# Shaping a nanobody interface with a DUF4440 protein

The target was a DUF4440 domain-containing protein from Actinomycetes, approached at a site combining helix, strand and loop.

Target sequence: MAYLDRPVAGPPVRNEGKKGKNMKPEVVHERFAQYLKDRDLDGLGSLFDEDAMFVPGPGQQPVYGRESIKEALKVYLASPSTMQVVATSVHQNGDLAMVQPSWRITSESGTVEGKAVEVMRRTSEGDWVYIIDNPYGV

Starting nanobody: EVQLVESGGGLVQPGGSLTLSCAASGFKNRIILMAWYRQAPGKKRELVAGVSMSGSPYYMDSVKGRFTISRDNAKNSVYLQMNSLRAEDTAVYYCAAQSSKGIGILYWGQGTLVTVSS

Co-folded model of the target and the binder:
Amino acid sequence: MAYLDRPVAGPPVRNEGKKGKNMKPEVVHERFAQYLKDRDLDGLGSLFDEDAMFVPGPGQQPVYGRESIKEALKVYLASPSTMQVVATSVHQNGDLAMVQPSWRITSESGTVEGKAVEVMRRTSEGDWVYIIDNPYGV
Amino acid sequence: EVQLVESGGGLVQPGGSLTLSCAASGFKNRIILMAWYRQAPGKKRELVAGVSMSGSPYYMDSVKGRFTISRDNAKNSVYLQMNSLRAEDTAVYYCAAQSSKGIGILYWGQGTLVTVSS
């Protein structure tokens, strides 16, 4: 009888041993706003998976990959602006989350608002990153 | 109809200077950003310099100290003074503009060629 021929399993572990890494998906928006304020392009880029997709404008073709996304984001650094999330809807399924923020960008020319569709993935370190960011999803 | 018209490209020796100009017309909303991009042979288009409505400039690292961007809001025009030109600056230079209505959308000129060659 080979019933006992299973790997030795400790108790089911969800968050044991991951001290200090219990982020919500919404933290990505807070970090984005801070990196934008600091004009930190590498920080902005770190919020995206290496193979992420980003839609740079309404109806525009997506760009793929962290380096292309960083290039597309430079326009936000070239014209000083701030971003806030006014409200958000989060639907998490394990290590994936569909996130739908209402955002507001304030610049020299005033305030523009929009609603995004985003997909985020939790990394093995517990941080969330964008895998799809469409600021113009609706 | 939105139009961006560049001028000032040409052939120049290494160490030389050029001034690029671009006039924008047909925008119904304020222009948040006016910018210069370039595309060298075999490379992707990249932002060279940008200037906000208040005149605050932004430069890519490789051109800082050599290039100066400026903007005349009354004429809806942007200028790029390029000094100490190098062979690596050879590219088609494109004027770009972003209006307040089109965050994330850039309007593009037709491009002007800058060749830096002995």
């Amino acid at each position: 009888m080979a019933y006992l021929d299973r790997p030795v399993a400790g108790p089911p572990v969800r968050n044991e041993g991951k001290k200090g890494k219990n982020m919500k998906p919404e933290v990505v928006h807070e970090r984005f706003a801070q990196y934008l304020k600091d004009r930190d392009l590498d920080g902005l880029g770190s919020l995206f998976d290496e193979d992420a997709m980003f839609v740079p404008g309404p109806g525009q073709q997506p760009v793929y990959g962290r380096e292309s996304i960083k290039e597309a984001l430079k326009v936000y650094l070239a014209s000083p602006s701030t971003m806030q999330v006014v409200a958000t809807s989060v639907h998490q399924n394990g290590d994936l989350a569909m996130v739908q923020p209402s955002w507001r960008i304030t610049s020299e020319s005033g305030t523009v608002e929009g609603k995004a569709v985003e997909v985020m993935r939790r990394t093995s370190e517990g941080d969330w990153v964008y895998i799809i960011d469409n600021p113009y999803g609706v | 109809e939105v139009q961006l018209v560049e001028s000032g490209g040409g052939l120049v020796q290494p160490g030389g200077s050029l001034t690029l100009s671009c006039a924008a017309s047909g925008f119904k909303n304020r222009i948040i950003l006016m910018a210069w991009y370039r595309q060298a042979p075999g490379k992707k288009r990249e932002l060279v310099a940008g200037v906000s409505m208040s005149g605050s400039p932004y430069y890519m690292d490789s051109v800082k100290g050599r290039f100066t961007i400026s903007r005349d809001n009354a004429k809806n025009s942007v200028y790029l003074q390029m000094n100490s030109l190098r062979a690596e600056d050879t590219a088609v230079y494109y004027c770009a503009a972003q209006s307040s209505k089109g965050i994330g959308i850039l309007y593009w000129g037709q491009g002007t060629l800058v060749t830096v060659s002995s």

Numbering is sequential along each chain and follows no antibody scheme. Initially, the nanobody's first two binding loops, CDR1 and CDR2, lay against target residues 77–79 and 108–109. CDR3 reached target Pro58, Tyr76, Ile105, Val112 and Tyr136, while the framework met target Ser68, Glu71 and Lys74.

All structures and outcomes here came from computation, not laboratory measurement. Each variant was built on, and compared with, the best design so far, called the parent sequence.

## 1. Positions 32 and 52

Given p.Ile32Asn/p.Ser52Glu, the nanobody was predicted to bind far worse. Binder Ile32 had rested against target Ser109, and binder Ser52 had grazed target Glu108. A glutamate there may have brought like charges together, but the variant had no reliable pose to confirm this.

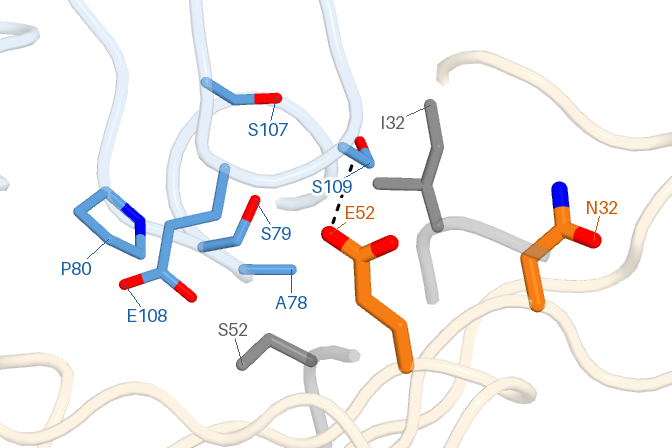
Mutations p.Ile32Asn/p.Ser52Glu near target Ser79, Glu108 and Ser109, with old side chains gray, new ones orange and target residues blue. Throughout, dashed lines are the polar contacts of just the one model drawn; the discussion ignores those that don't recur across predictions.

## 2. Positions 103 and 106

Following p.Ile103Met/p.Leu106Phe, modelled binding was much weaker than the parent's. In CDR3, Ile103 had nestled against target Tyr76, Ile105 and Val112, while Leu106 only brushed target Val75. Both replacements stayed hydrophobic, suggesting a problem of shape, although no trustworthy complex emerged.

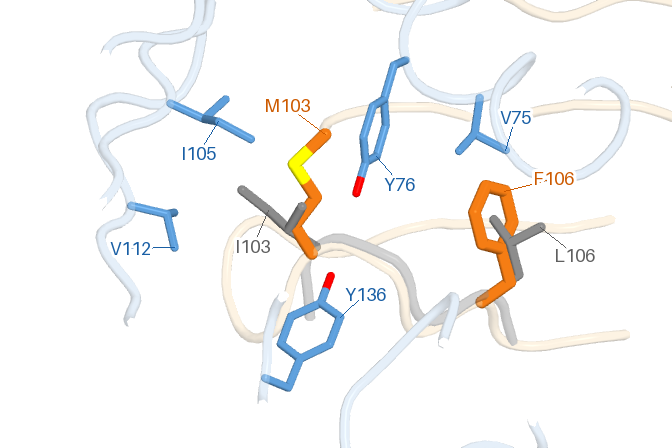
Mutations p.Ile103Met/p.Leu106Phe, overlaid on the parent's pose, near target Val75, Tyr76 and Val112.

## 3. Positions 52 and 54

The computed outcome of p.Ser52Thr/p.Ser54Arg was a greatly destabilized complex, with no settled pose. In CDR2, Ser54 had hydrogen-bonded to target Glu108 through both backbone and side chain. Arginine can pair with glutamate, but extra bulk at either position may have disrupted this close approach.

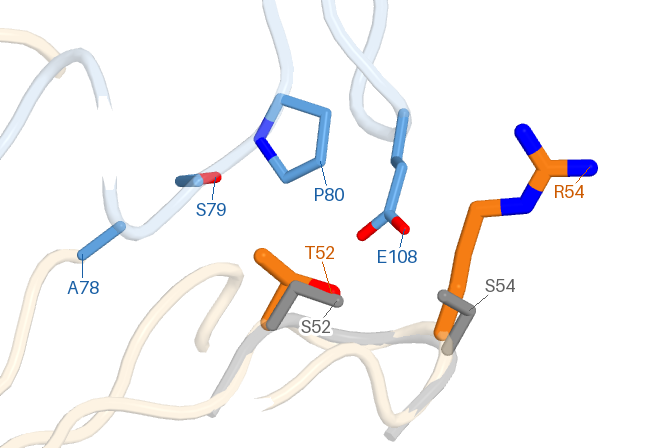
Mutations p.Ser52Thr/p.Ser54Arg, overlaid on the parent's pose, near target Ser79 and Glu108.

## 4. Positions 53, 58, 104 and 106

The p.Met53Lys/p.Tyr58Leu/p.Gly104Lys/p.Leu106Met change severely hurt predicted binding. Binder Met53 had contacted target Glu108 and Ser109, and binder Tyr58 had covered target Leu77 and Ala78; the two CDR3 residues made only glancing contacts. With four mutations and no dependable pose, the cause remained open.

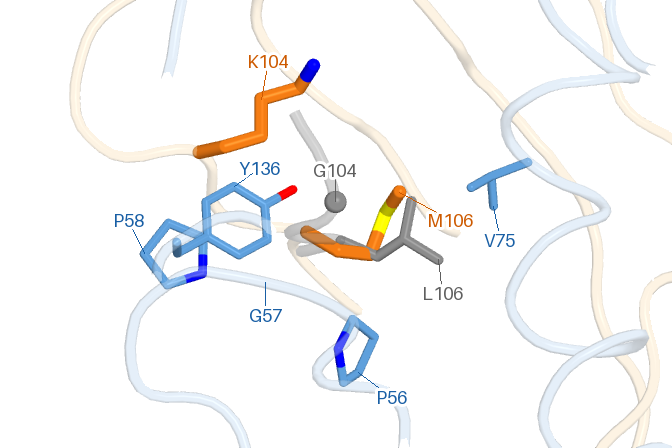
Mutations p.Gly104Lys/p.Leu106Met, overlaid on the parent's pose, near target Pro56, Val75 and Tyr136.

## 5. Positions 33 and 58

The p.Leu33Ile/p.Tyr58Val variant's predicted affinity rose above the parent's. In CDR1, Ile33 kept target Ser79 and exchanged Ala78 for Val75 and Tyr76, plausibly better partners for a branched hydrocarbon. The smaller binder Val58 retained only target Ala78, whose backbone gained a hydrogen bond from binder Ser56. Although hydrogen bonds to target Ser68 and Tyr136 were lost, both mutations were carried forward.

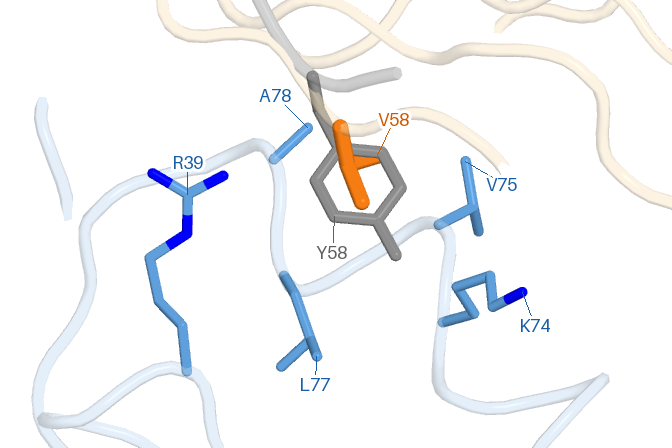
Mutation p.Tyr58Val near target Leu77 and Ala78.

## 6. Position 58

Given p.Val58Leu, the nanobody was expected to bind better. The longer CDR2 side chain reached target Leu77 as well as Ala78, and binder Met60 came against target Lys74. In this setting, added packing apparently outweighed lost hydrogen bonds to target Ala78 and Arg39. The mutation entered the parent sequence.

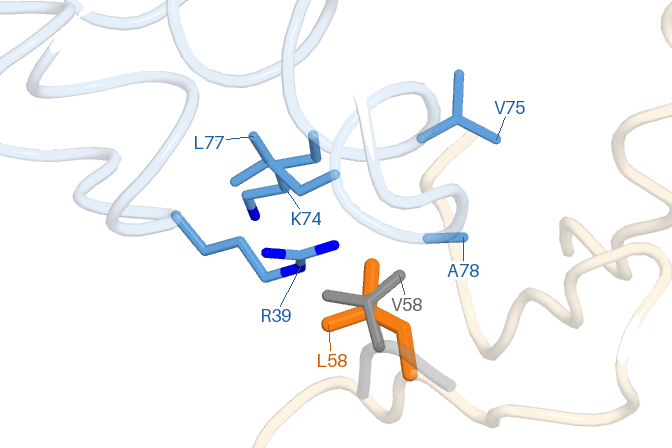
Mutation p.Val58Leu near target Lys74, Leu77 and Ala78.

## 7. Positions 53, 58, 98 and 103

Following p.Met53Asn/p.Leu58Val/p.Gln98Val/p.Ile103Ser, predicted binding was far poorer than the parent's. The original residues had touched target Glu108, Leu77 and Ala78, Tyr76, and Val112, respectively. Every replacement was smaller, so packing may have thinned in several places, but the variant could not be placed reliably.

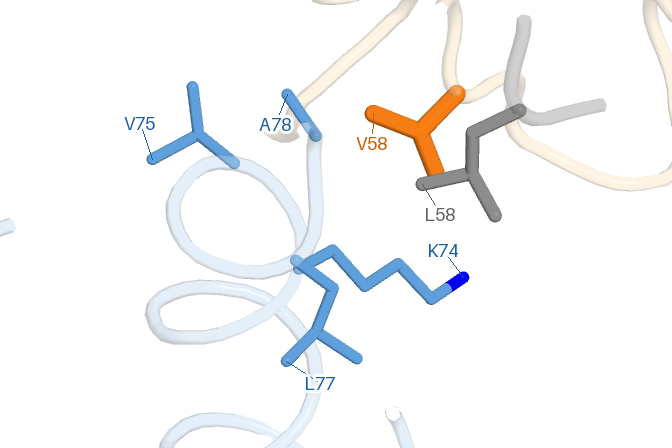
Mutation p.Leu58Val near target Leu77 and Ala78.

## 8. Positions 31, 98, 101 and 102

The modelled outcome of p.Ile31Asn/p.Gln98Val/p.Lys101Met/p.Gly102Phe was a more stable complex, in a shifted pose. Binder positions 31, 101 and 102 had previously made no steady contact. Now Met101 in CDR3 lay against target Phe32, Leu36, Leu73 and Tyr76, while its neighbour Phe102 sat among target Phe32, Phe54, Trp103, Ile105 and Pro135. Binder Val98 added target Val75 to its Tyr76 contact, and binder Asn31 made a backbone hydrogen bond to target Ser109.

Replacing a charged residue and a glycine with large nonpolar side chains probably buried this hydrophobic surface, offsetting some packing lost elsewhere, although no mutation was tested alone. All four were kept.

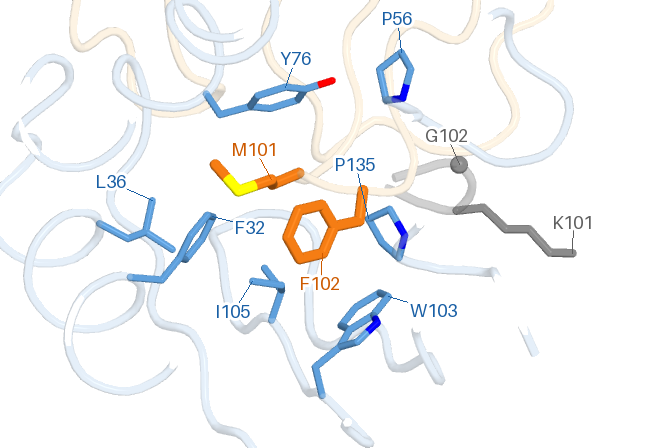
Mutations p.Lys101Met/p.Gly102Phe near target Phe32, Leu36 and Trp103, with the old binder overlaid on the new pose.

## 9. Position 100

The p.Ser100Leu change sharply hurt computed binding. Like serine, the CDR3 leucine only skimmed the target around Tyr76 and Ser109. Meanwhile, backbone hydrogen bonds to target Glu108 and Ser109 disappeared, and binder Met101 lost target Phe32. The added bulk seemed to displace other residues without earning packing of its own.

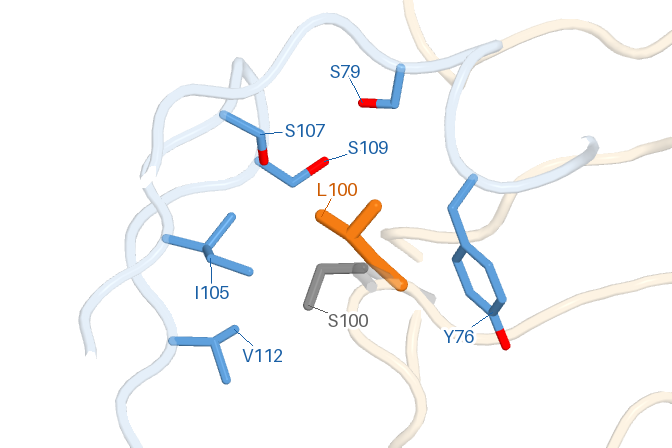
Mutation p.Ser100Leu near target Tyr76, Ser107 and Ser109.

## 10. Position 102

The p.Phe102Tyr variant's expected affinity stayed about level with the parent's. The ring kept target Phe54, Trp103, Ile105 and Pro135 but lost Phe32, while backbone hydrogen bonds formed to target Tyr136 and Gln60. These shifts may have cancelled out, and the parent sequence retained phenylalanine.

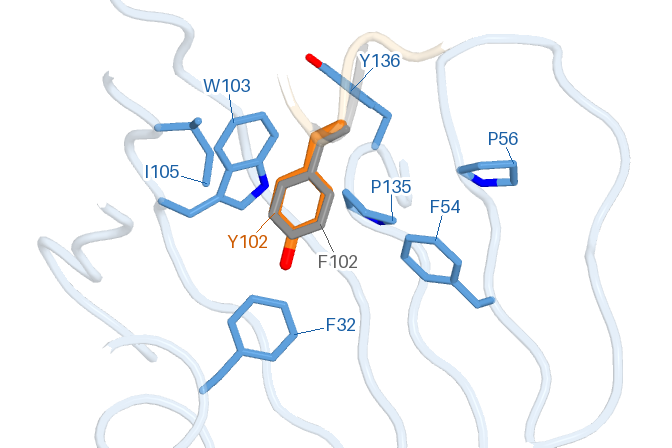
Mutation p.Phe102Tyr near target Phe32, Phe54, Trp103 and Tyr136.

## 11. Positions 56 and 98

Given p.Ser56Ile/p.Val98His, the nanobody was predicted to bind much worse, and its placement became uncertain. Binder Ser56 had lightly touched target Ala78, while binder Val98 had leaned on target Val75 and Tyr76. A larger, more polar histidine may have suited that patch poorly, though the isoleucine could also have contributed.

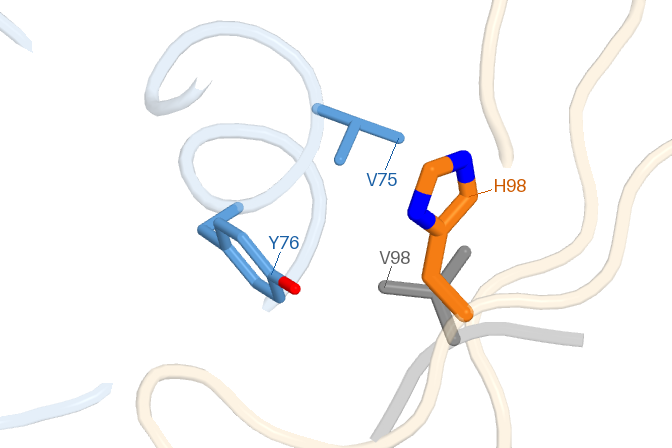
Mutation p.Val98His near target Val75 and Tyr76.

## 12. Positions 31 and 102

Following p.Asn31Asp/p.Phe102Asn, the target was held far more weakly in the prediction. Binder Asp31 still touched target Ser109 but lacked the hydrogen bond. Binder Asn102 gave up all the ring's packing, and neighbouring Met101 lost target Phe32 and Leu36. A small polar amide presumably could not replace an aromatic ring among hydrophobic partners.

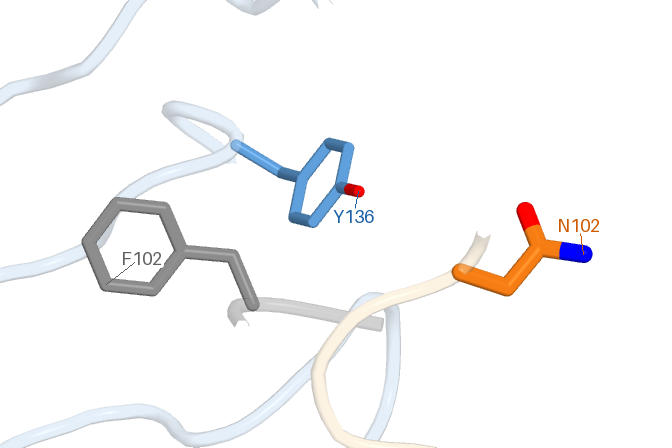
Mutation p.Phe102Asn near target Tyr136, with the old binder overlaid on the new pose.

## 13. Positions 56 and 103

The computed outcome of p.Ser56Phe/p.Ile103Trp was strong destabilization. Binder Phe56 reached target Arg39 and Pro80, and the new tryptophan spread across target Phe32, Phe54, Trp103 and their neighbours. However, binder Asn31, Ile33 and Met101 lost contacts with target Ser109, Ala78 and Phe32, respectively. The tryptophan may have competed for surface that CDR3 already covered, so its extensive contacts need not have been a gain.

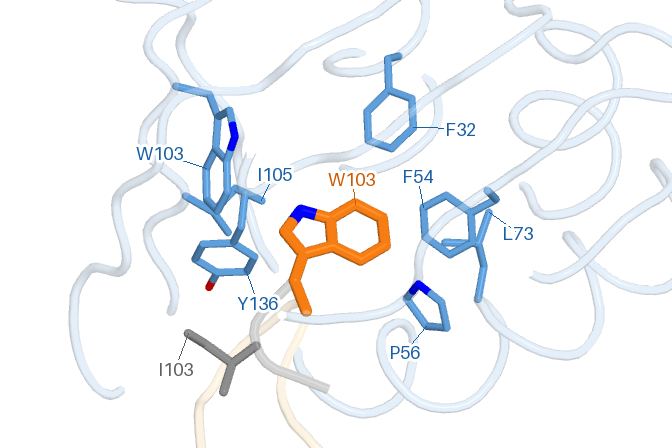
Mutation p.Ile103Trp near target Phe32, Phe54 and Trp103.

## 14. Positions 32 and 52

The p.Ile32Thr/p.Ser52Lys change greatly hurt modelled binding and left no credible pose. Binder Ile32 had been marginal to the interface, whereas binder Ser52 sat against target Ser79. Every enlargement of position 52 had now fared badly, suggesting limited room, although each came with another mutation.

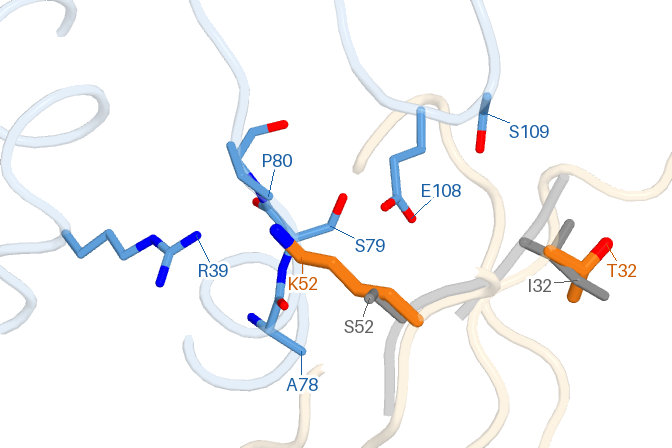
Mutations p.Ile32Thr/p.Ser52Lys, overlaid on the parent's pose, near target Ser79, Glu108 and Ser109.

## 15. Positions 101 and 104

The p.Met101Lys/p.Gly104Val variant's predicted affinity sank far below the parent's, with no well-defined complex. Lysine put a charge where methionine had met target Phe32, Leu36, Leu73 and Tyr76, probably a costly place to bury one. Losing glycine may also have restricted the CDR3 backbone.

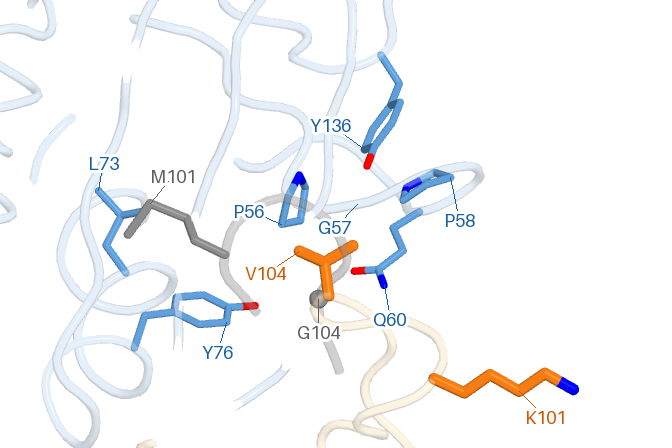
Mutations p.Met101Lys/p.Gly104Val, overlaid on the parent's pose, near target Pro56, Leu73 and Tyr76.

## 16. Positions 31 and 58

Given p.Asn31Ser/p.Leu58Val, the nanobody was expected to bind better. Binder Ser31 kept the backbone hydrogen bond to target Ser109, and its hydroxyl added one to the backbone of target Glu108. Binder Val58 held target Ala78 while trading Lys74 and Val75 for Leu77. Nearby, binder Ser56 gained hydrogen bonds to target Arg39 and Ala78, and binder Tyr59 one to target Lys74.

Both mutations were carried forward. Since leucine had beaten valine in variant 6, either Ser31 supplied the gain or the preference at position 58 had changed with its surroundings.

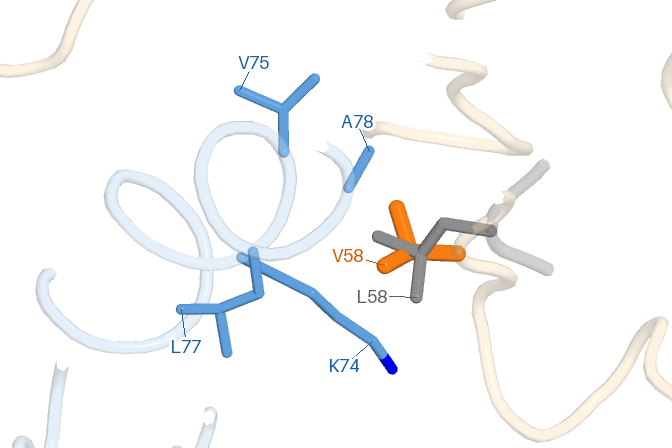
Mutation p.Leu58Val near target Lys74, Val75, Leu77 and Ala78.

## 17. Positions 98 and 102

Following p.Val98Trp/p.Phe102Tyr, computed binding was far worse than the parent's, and no convincing pose remained. Tyrosine at 102 had been tolerated in an earlier parent, so suspicion fell on tryptophan, perhaps too large for valine's place against target Val75 and Tyr76.

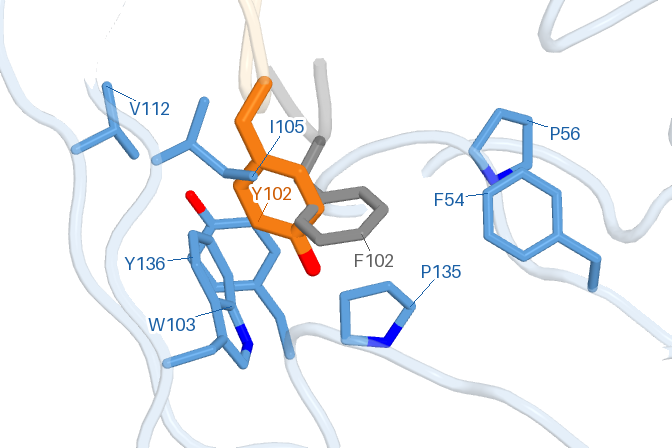
Mutation p.Phe102Tyr, overlaid on the parent's pose, near target Phe54, Trp103 and Pro135.

## What the target wants from a binder

Variant 16 was the best design overall, predicted to bind far better than the starting nanobody.

Final sequence: EVQLVESGGGLVQPGGSLTLSCAASGFKNRSIIMAWYRQAPGKKRELVAGVSMSGSPVYMDSVKGRFTISRDNAKNSVYLQMNSLRAEDTAVYYCAAVSSMFIGILYWGQGTLVTVSS

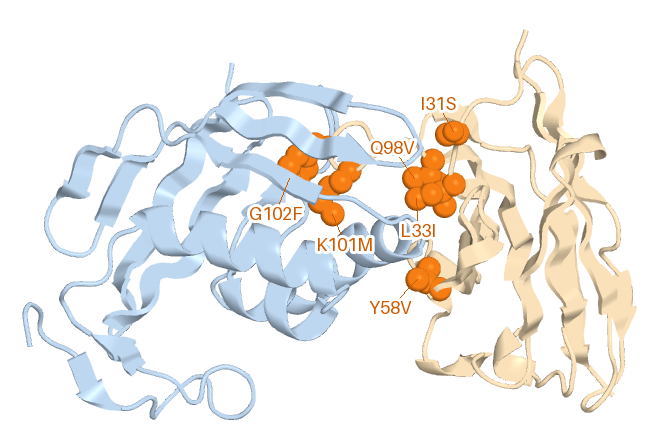
The final complex, with the target pale blue, the binder pale orange and side chains differing from the start as orange spheres.

The predictions favored a hydrophobic CDR3: methionine at 101 against target Phe32, Leu36 and Leu73, and phenylalanine or tyrosine at 102 against target Phe54, Trp103, Ile105 and Pro135. Along target residues 75–79, they favored moderate aliphatic side chains, namely binder Ile33, Val98 and, depending on context, valine or leucine at 58. Small polar residues completed the interface, with binder serines 31, 54 and 56 hydrogen-bonding around target Glu108, Ser109, Arg39 and Ala78.

The predictions most clearly disfavored leucine at binder position 100. Less directly, through combined mutations, they argued against charge at 101, a small polar residue at 102, and larger side chains at 52, 54, 56, 98, 103 or 104.